Student: The target is a VRR-NUC domain-containing protein from Phascolarctobacterium faecium: MERTEKDVERYLCKRVKELGGKAYKFVSPGNAGVPDRVIIIPVQTDLGIGLTYFAEVKKPGELPRPLQKVVMRQMAHKGANVFTVATYEDVDDACEDMKKDRRDIEVAVRYAEKRGVL

The starting nanobody, numbered sequentially along its chain, is: QVQLVESGGGLVQPGGSLRLSCAASGSTFSDNDYGWYRQAPGKQRELVAHIDDEGYTDYADSVKGRFTISRDNAKNTVYLQMNSLKPEDTAVYYCNEAKWKKGKGGGYRYVRGLSWGQGTQVTVSS

The predicted pose of the binder on its target:
Amino acid sequence: MERTEKDVERYLCKRVKELGGKAYKFVSPGNAGVPDRVIIIPVQTDLGIGLTYFAEVKKPGELPRPLQKVVMRQMAHKGANVFTVATYEDVDDACEDMKKDRRDIEVAVRYAEKRGVL
Amino acid sequence: QVQLVESGGGLVQPGGSLRLSCAASGSTFSDNDYGWYRQAPGKQRELVAHIDDEGYTDYADSVKGRFTISRDNAKNTVYLQMNSLKPEDTAVYYCNEAKWKKGKGGGYRYVRGLSWGQGTQVTVSS
Repeated sequence: MERTEKDVERYLCKRVKELGGKAYKFVSPGNAGVPDRVIIIPVQTDLGIGLTYFAEVKKPGELPRPLQKVVMRQMAHKGANVFTVATYEDVDDACEDMKKDRRDIEVAVRYAEKRGVL
Repeated sequence: QVQLVESGGGLVQPGGSLRLSCAASGSTFSDNDYGWYRQAPGKQRELVAHIDDEGYTDYADSVKGRFTISRDNAKNTVYLQMNSLKPEDTAVYYCNEAKWKKGKGGGYRYVRGLSWGQGTQVTVSS
């Protein structure tokens, strides 16, 4: 099963849309090394919050290039969720992680409301 | 967690020097990135220095030229040499690890360590 990076990127965009989110092309002029896509996933709470991810499409087993590693590390230190995907399986796994993250936040909000913190 | 232990803090006069150590337990030290962070009272925790698994370093502007991060893979230890210390360097200093974690499908995620140690206090006062 040979998939191009373009095929994997299209699949990512499709699966994110199925979650109710959207994957936008991300460009930051003057900042080479940023990931190709920013992903927004809505979270169903009364707080009006969402989850943001940054994704790079790579060949299987390929780490980001040196400059890109630095940039993505810096983004992660500021709280961004950063990852690479190389296969349809990676995309499916990432989407399962995003669904779990969404559920975890929704549970945490309900717990905080029961404790009267929110 | 007991996995990362910071030491070497203390009270020092302005212009002085300290060397912080971060001892890591575990067999994967050489695969990890490490960062030194600091948190002053009433302020957010900030990254001051970072060293990756290949030895590439990066520094906050406020400490460039004064602080040096290094690692000794044989001793599983990360160091922060702090020279020309100023009162604004007063903070609790923490180390943390991070790495590119391989997923089942061959992609990678950059993951910061979930554990923060107790830190080591640095106080710069005349």

Tutor: Every binding verdict here comes from a predicted score, and the structures too are computed rather than measured.

Student: What does G106->A do in the binder's CDR3?

Tutor: Predicted binding is about the same. Alanine keeps the backbone hydrogen bonds to target G61 and D90 and adds contact with target P60, but binder G105 loses its bonds to target T87 and D90. Gain and loss may cancel, and the starting design remains the current lead.

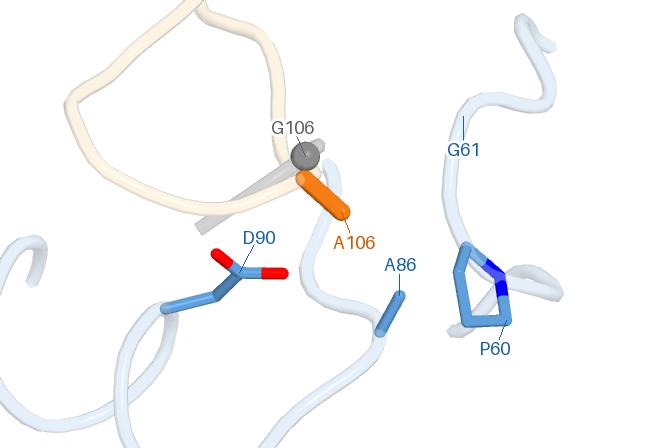
G106->A near target P60, G61 and D90, with the old side chain gray, the new one orange and target residues blue. Only one of the repeated predictions is pictured each time, with dashes for its possible hydrogen bonds; a bond that most other predictions lack is treated as absent in the text.

Student: And Y110->R, in the same loop?

Tutor: It is level by the score and isn't kept. Tyrosine rests against target R73 and A76, whereas arginine only grazes A76 and V82. The binder shifts, and its D33, D53 and D58 form new salt bridges, perhaps offsetting the lost packing.

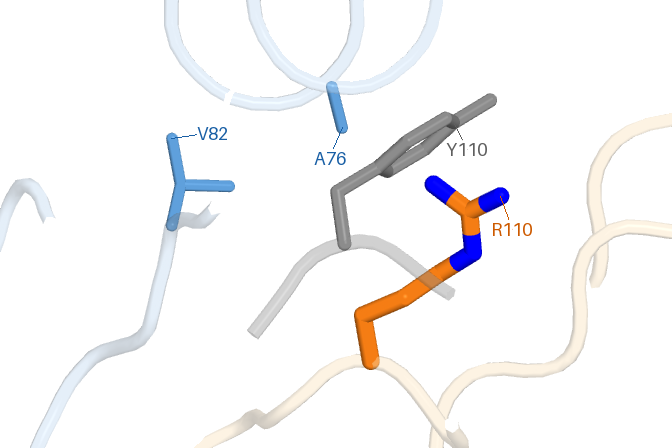
Y110->R near target A76 and V82, with the old binder overlaid on the new pose.

Student: What about G107->N?

Tutor: Expected binding hardly changes, so the lead stays. This CDR3 position loses its backbone hydrogen bond to target D90, but binder K104 picks one up, which may compensate.

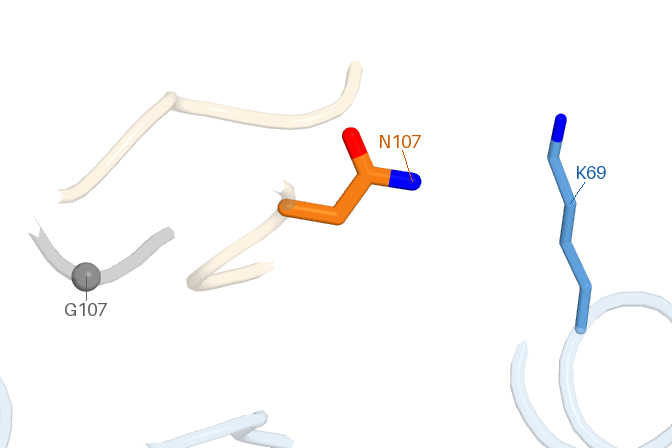
G107->N near target K69, with the old binder overlaid on the new pose.

Student: How does D58->G/G107->R fare?

Tutor: This variant is a poorer predicted binder. In the lead, D58 of CDR2 hydrogen-bonds to target Q74, and binder G107 to target D90. The variant has no reliable pose, and this pair alone can't separate the two effects.

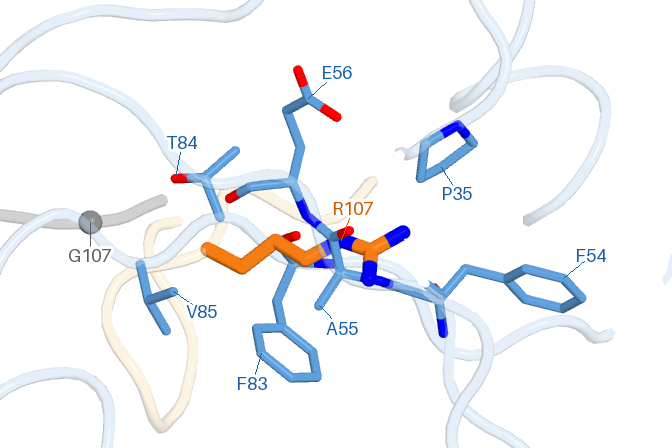
G107->R near target F83, T84 and V85, with the variant overlaid on the earlier pose.

Student: What happens with G105->D?

Tutor: It is expected to be a much weaker binder. This CDR3 glycine bonds through its backbone to target T87 and D90. Aspartate might be repelled by that acidic stretch or restrict the loop, but its placement is too uncertain to tell.

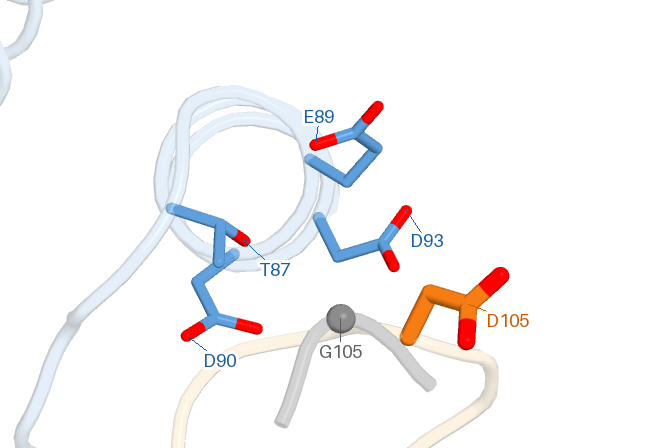
G105->D near target T87, E89, D90 and D93.

Student: And G106->E/G107->P?

Tutor: The pair is inferior by the score. Both glycines make backbone bonds to target D90. Glutamate brings a like charge and proline lacks a backbone NH, so either could interfere, though there is no dependable structure to check.

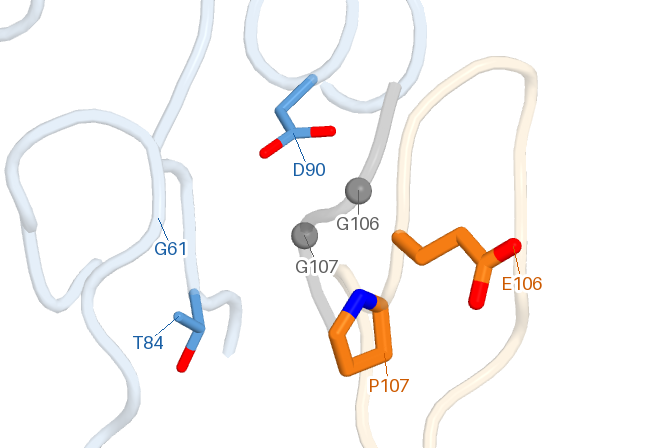
G106->E/G107->P near target G61, T84 and D90.

Student: What does W100->L do, earlier in CDR3?

Tutor: It gives a poorer predicted binder. Tryptophan spreads across target L63, P64, K69 and M72. Leucine is probably too small to cover that patch, although its own contacts are unresolved.

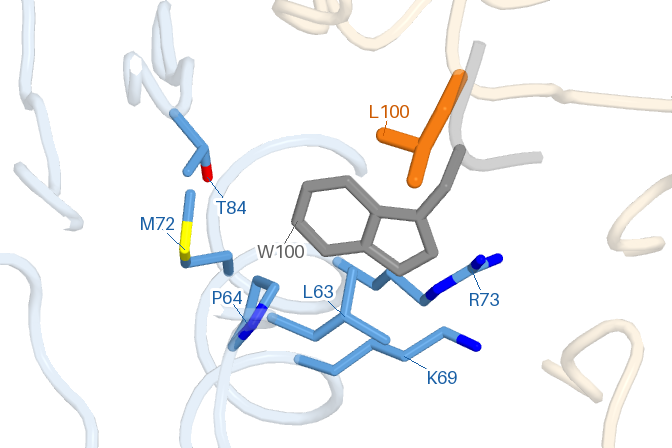
W100->L near target L63, P64, K69 and M72.

Student: What about G107->R alone?

Tutor: A weaker binder is expected, so this mutation hurts even without D58->G. With no trustworthy pose, the fate of the bond to target D90 is unknown. Since asparagine is tolerated, arginine's bulk or charge may be the difficulty.

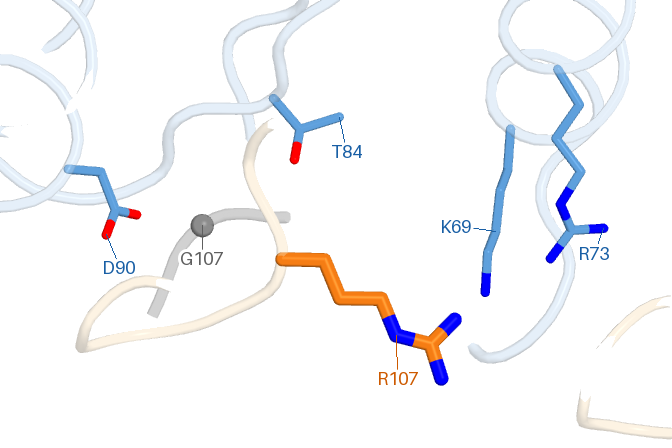
G107->R near target K69, R73, T84 and D90.

Student: How about G103->Y?

Tutor: This variant is far superior by the score and becomes the current lead. The CDR3 glycine has no steady target contact. Tyrosine lies against target F83 and V85 on a strand and D90, D93 and A94 on a helix, and hydrogen-bonds to target D97. A ring with a polar tip seems well suited to this partly greasy, partly acidic surface. Binder D33 and K101 also gain salt bridges to target R73 and D97, respectively, while binder W100 gives up some packing.

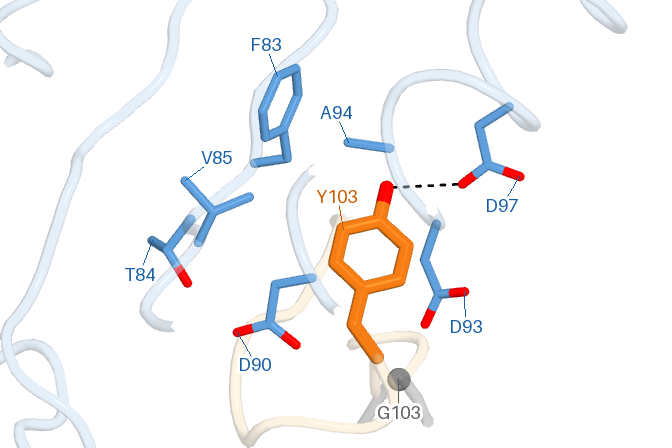
G103->Y near target F83, V85, D90, D93, A94 and D97.

Student: On that lead, what does D58->E/R112->I do?

Tutor: It makes a better predicted binder, and both mutations carry forward. In CDR3, R112 touches target H77, while isoleucine contacts both A76 and H77. In CDR2, E58 loses aspartate's hydrogen bond and only brushes target V70 and Q74. The added nonpolar packing could explain the gain, but neither mutation is tested alone.

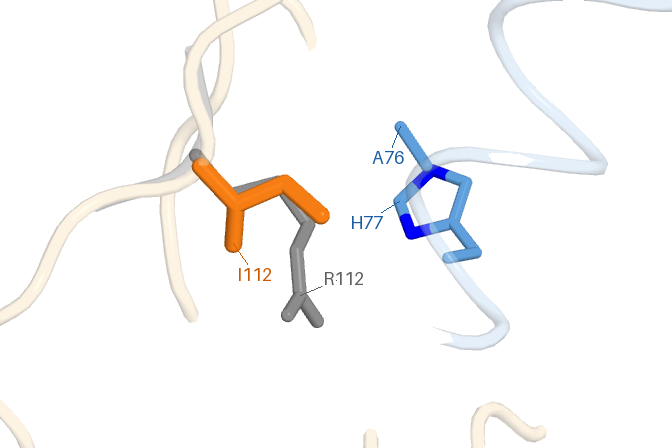
R112->I near target A76 and H77.

Student: And G106->N?

Tutor: By the score it roughly ties, leaving the lead unchanged. Asparagine keeps the backbone bond to target D90, which needs no particular side chain. Binder Y108 loses a bond to target T84 at little apparent cost.

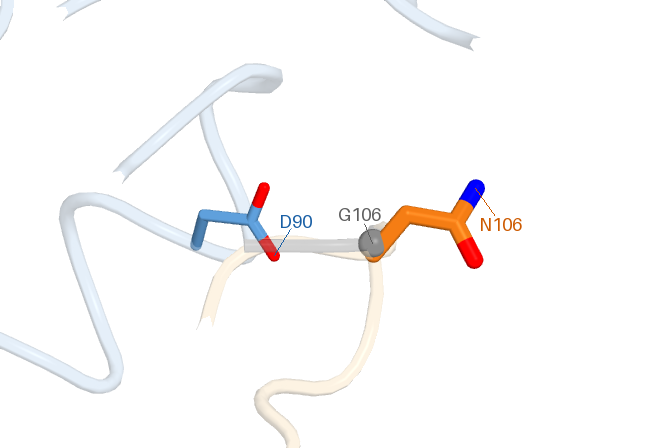
G106->N near target D90.

Student: What comes of Y110->L?

Tutor: A much poorer predicted binder. Leucine keeps the backbone pairing with target V82 and contact with R73 and A76, but no longer reaches H77. Binder Y103 also loses contact with target F83. The ring may help seat the loop, though these modest changes don't fully explain so large a drop.

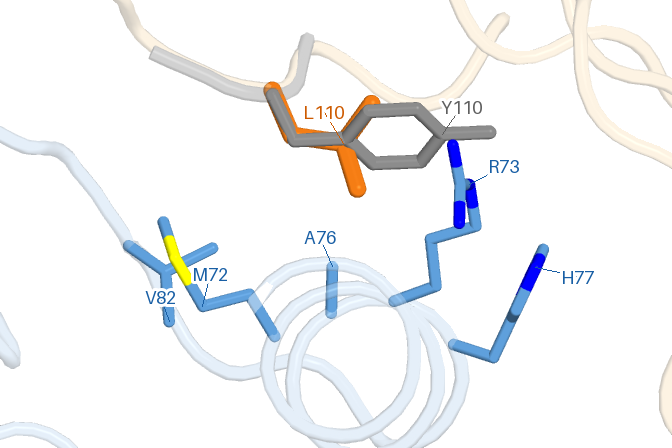
Y110->L near target R73, A76, H77 and V82.

Student: How does G105->L/R109->N compare?

Tutor: It is far inferior by the score. In the lead, binder R109 forms salt bridges with target D97 and D101, hydrogen-bonds to N81 and leans on F83, while binder G105 bonds to target D90. Short, neutral asparagine cannot make salt bridges, but the pose is uncertain and leucine may contribute too.

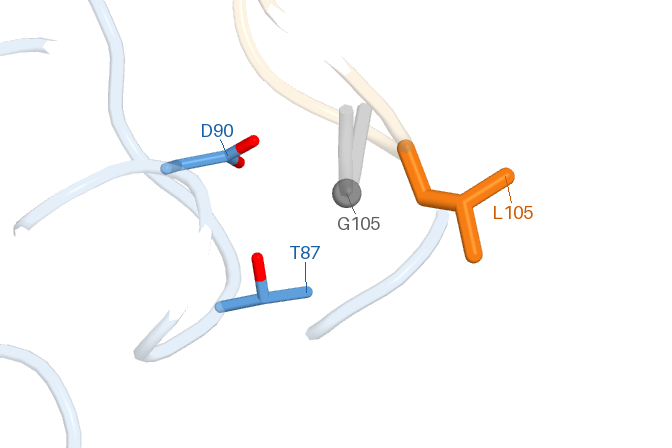
G105->L near target T87 and D90.

Student: What about Y103->Q?

Tutor: It is expected to be a weaker binder. Glutamine only skims target D90, giving up tyrosine's broad packing and its bond to D97. Binder K101 and K104 lose salt bridges as well. Polarity alone apparently cannot replace the ring.

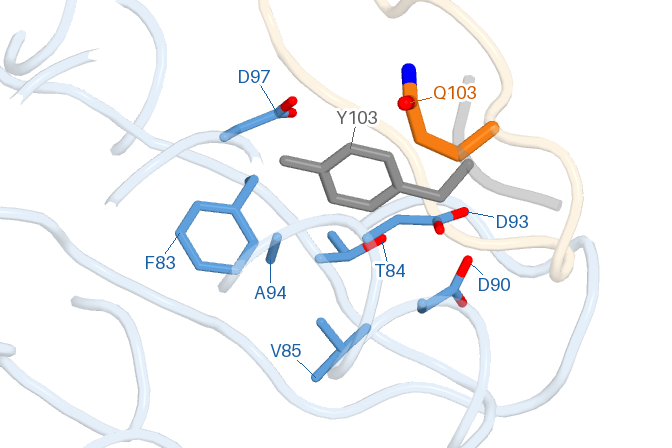
Y103->Q near target F83, V85, D90 and D97.

Student: And D52->A, in CDR2?

Tutor: This variant is expected to be a stronger binder and becomes the current lead. Aspartate's salt bridge to target R73 disappears, and alanine hardly reaches that residue. However, binder E54 takes over the bridge, binder Y56 settles against target V70, and binder E58 bonds to target Q74. A small, neutral residue may let its neighbors fit better.

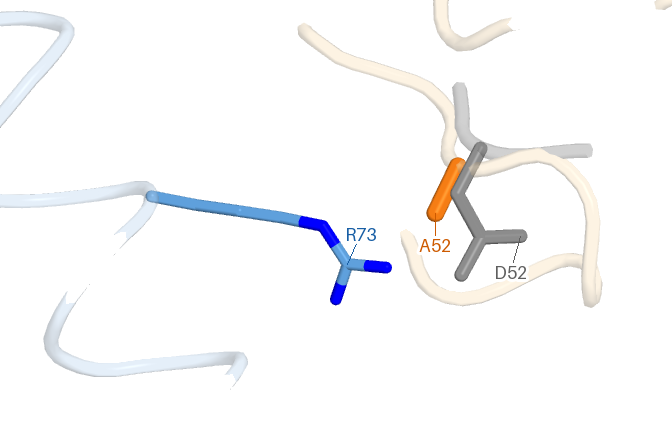
D52->A near target R73.

Student: What does Y110->S do?

Tutor: It yields a far poorer predicted binder. Serine keeps the backbone pairing with target V82 and adds a hydrogen bond there, but loses the packing against target R73 and A76. Binder Y103 again parts from target F83. Tyrosine's shape seems important in this pose, since arginine's earlier tie comes with a shifted pose on a different lead.

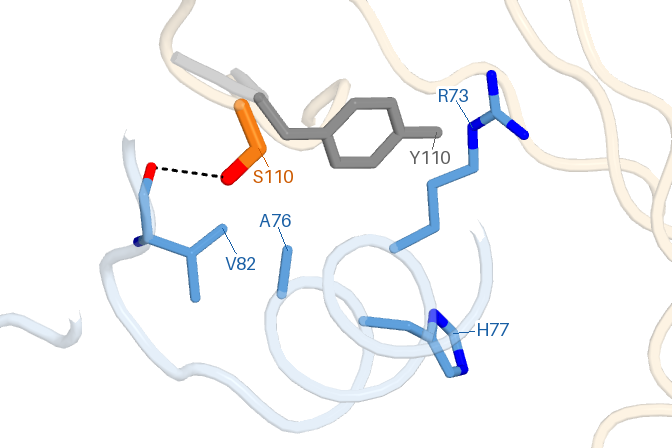
Y110->S near target R73, A76, H77 and V82.

Student: How about G105->Y/R109->I?

Tutor: By the score, this pair is greatly inferior. Isoleucine still touches target F83 but loses the links to N81, D97 and D101. Tyrosine trades the backbone bond to target D90 for contact with T87 and E89. Either loss could matter, and the two aren't separated.

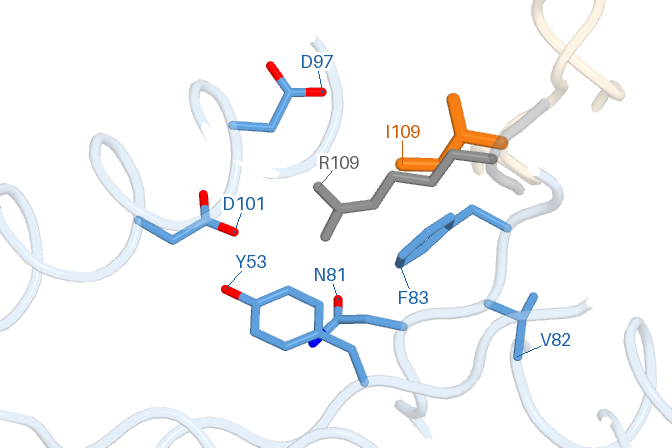
R109->I near target N81, F83, D97 and D101.

Student: And G107->V?

Tutor: A much weaker binder is expected. Valine presses against target D90 where glycine makes a backbone hydrogen bond. Asparagine loses that bond without a penalty, so valine's branched shape may additionally keep the loop from adjusting.

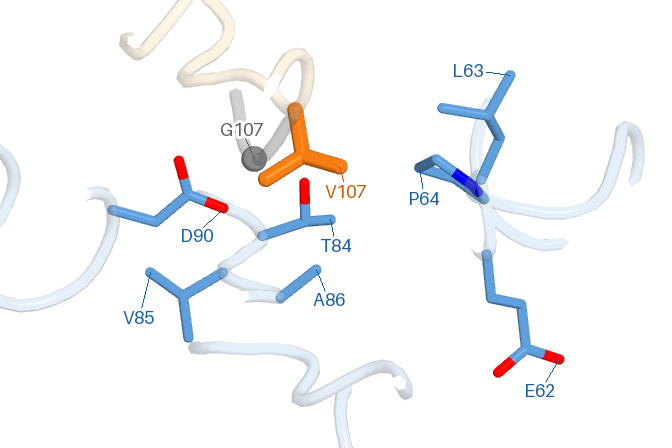
G107->V near target T84, V85, A86 and D90.

Student: Which design comes out best overall?

Tutor: The one carrying D52->A/D58->E/G103->Y/R112->I, a far better predicted binder than the start: QVQLVESGGGLVQPGGSLRLSCAASGSTFSDNDYGWYRQAPGKQRELVAHIADEGYTEYADSVKGRFTISRDNAKNTVYLQMNSLKPEDTAVYYCNEAKWKKYKGGGYRYVIGLSWGQGTQVTVSS

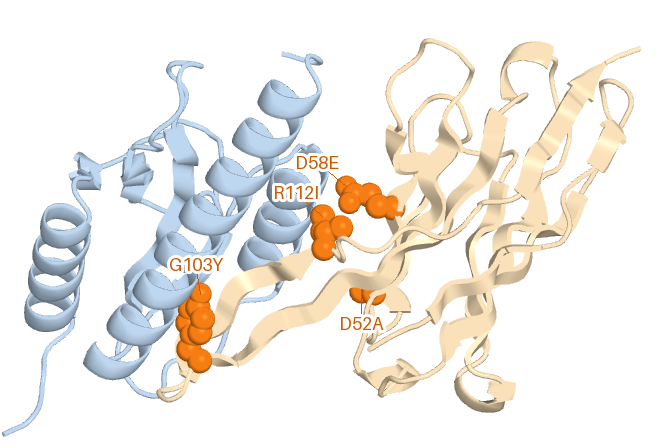
The final complex, with the target pale blue, the binder pale orange and side chains that differ from the start as orange spheres.

Student: So what does this target want from a binder?

Tutor: The predictions favor an interface carried by CDR3, with aromatic side chains at key positions: binder Y103 between target F83, V85 and the acidic helix, binder W100 against target K69 and M72, and binder Y110 against target R73 and A76. The backbones of binder Y108 and Y110 pair with the target strand at T84 and V82.

They also favor matched charges. Binder K101, K104 and R109 meet the acidic patch of target D93, D97 and D101, while binder D33 and E54 meet target R73. Alanine is preferred to aspartate at binder position 52, and E58 with I112 is favored as a pair.

Glycine is the safest choice at binder positions 105 to 107, whose backbone grips target D90. Alanine or asparagine at 106 and asparagine at 107 are tolerated without gain. The predictions argue against aspartate at 105, arginine or valine at 107, smaller replacements for those aromatics, and changing G105 and R109 together.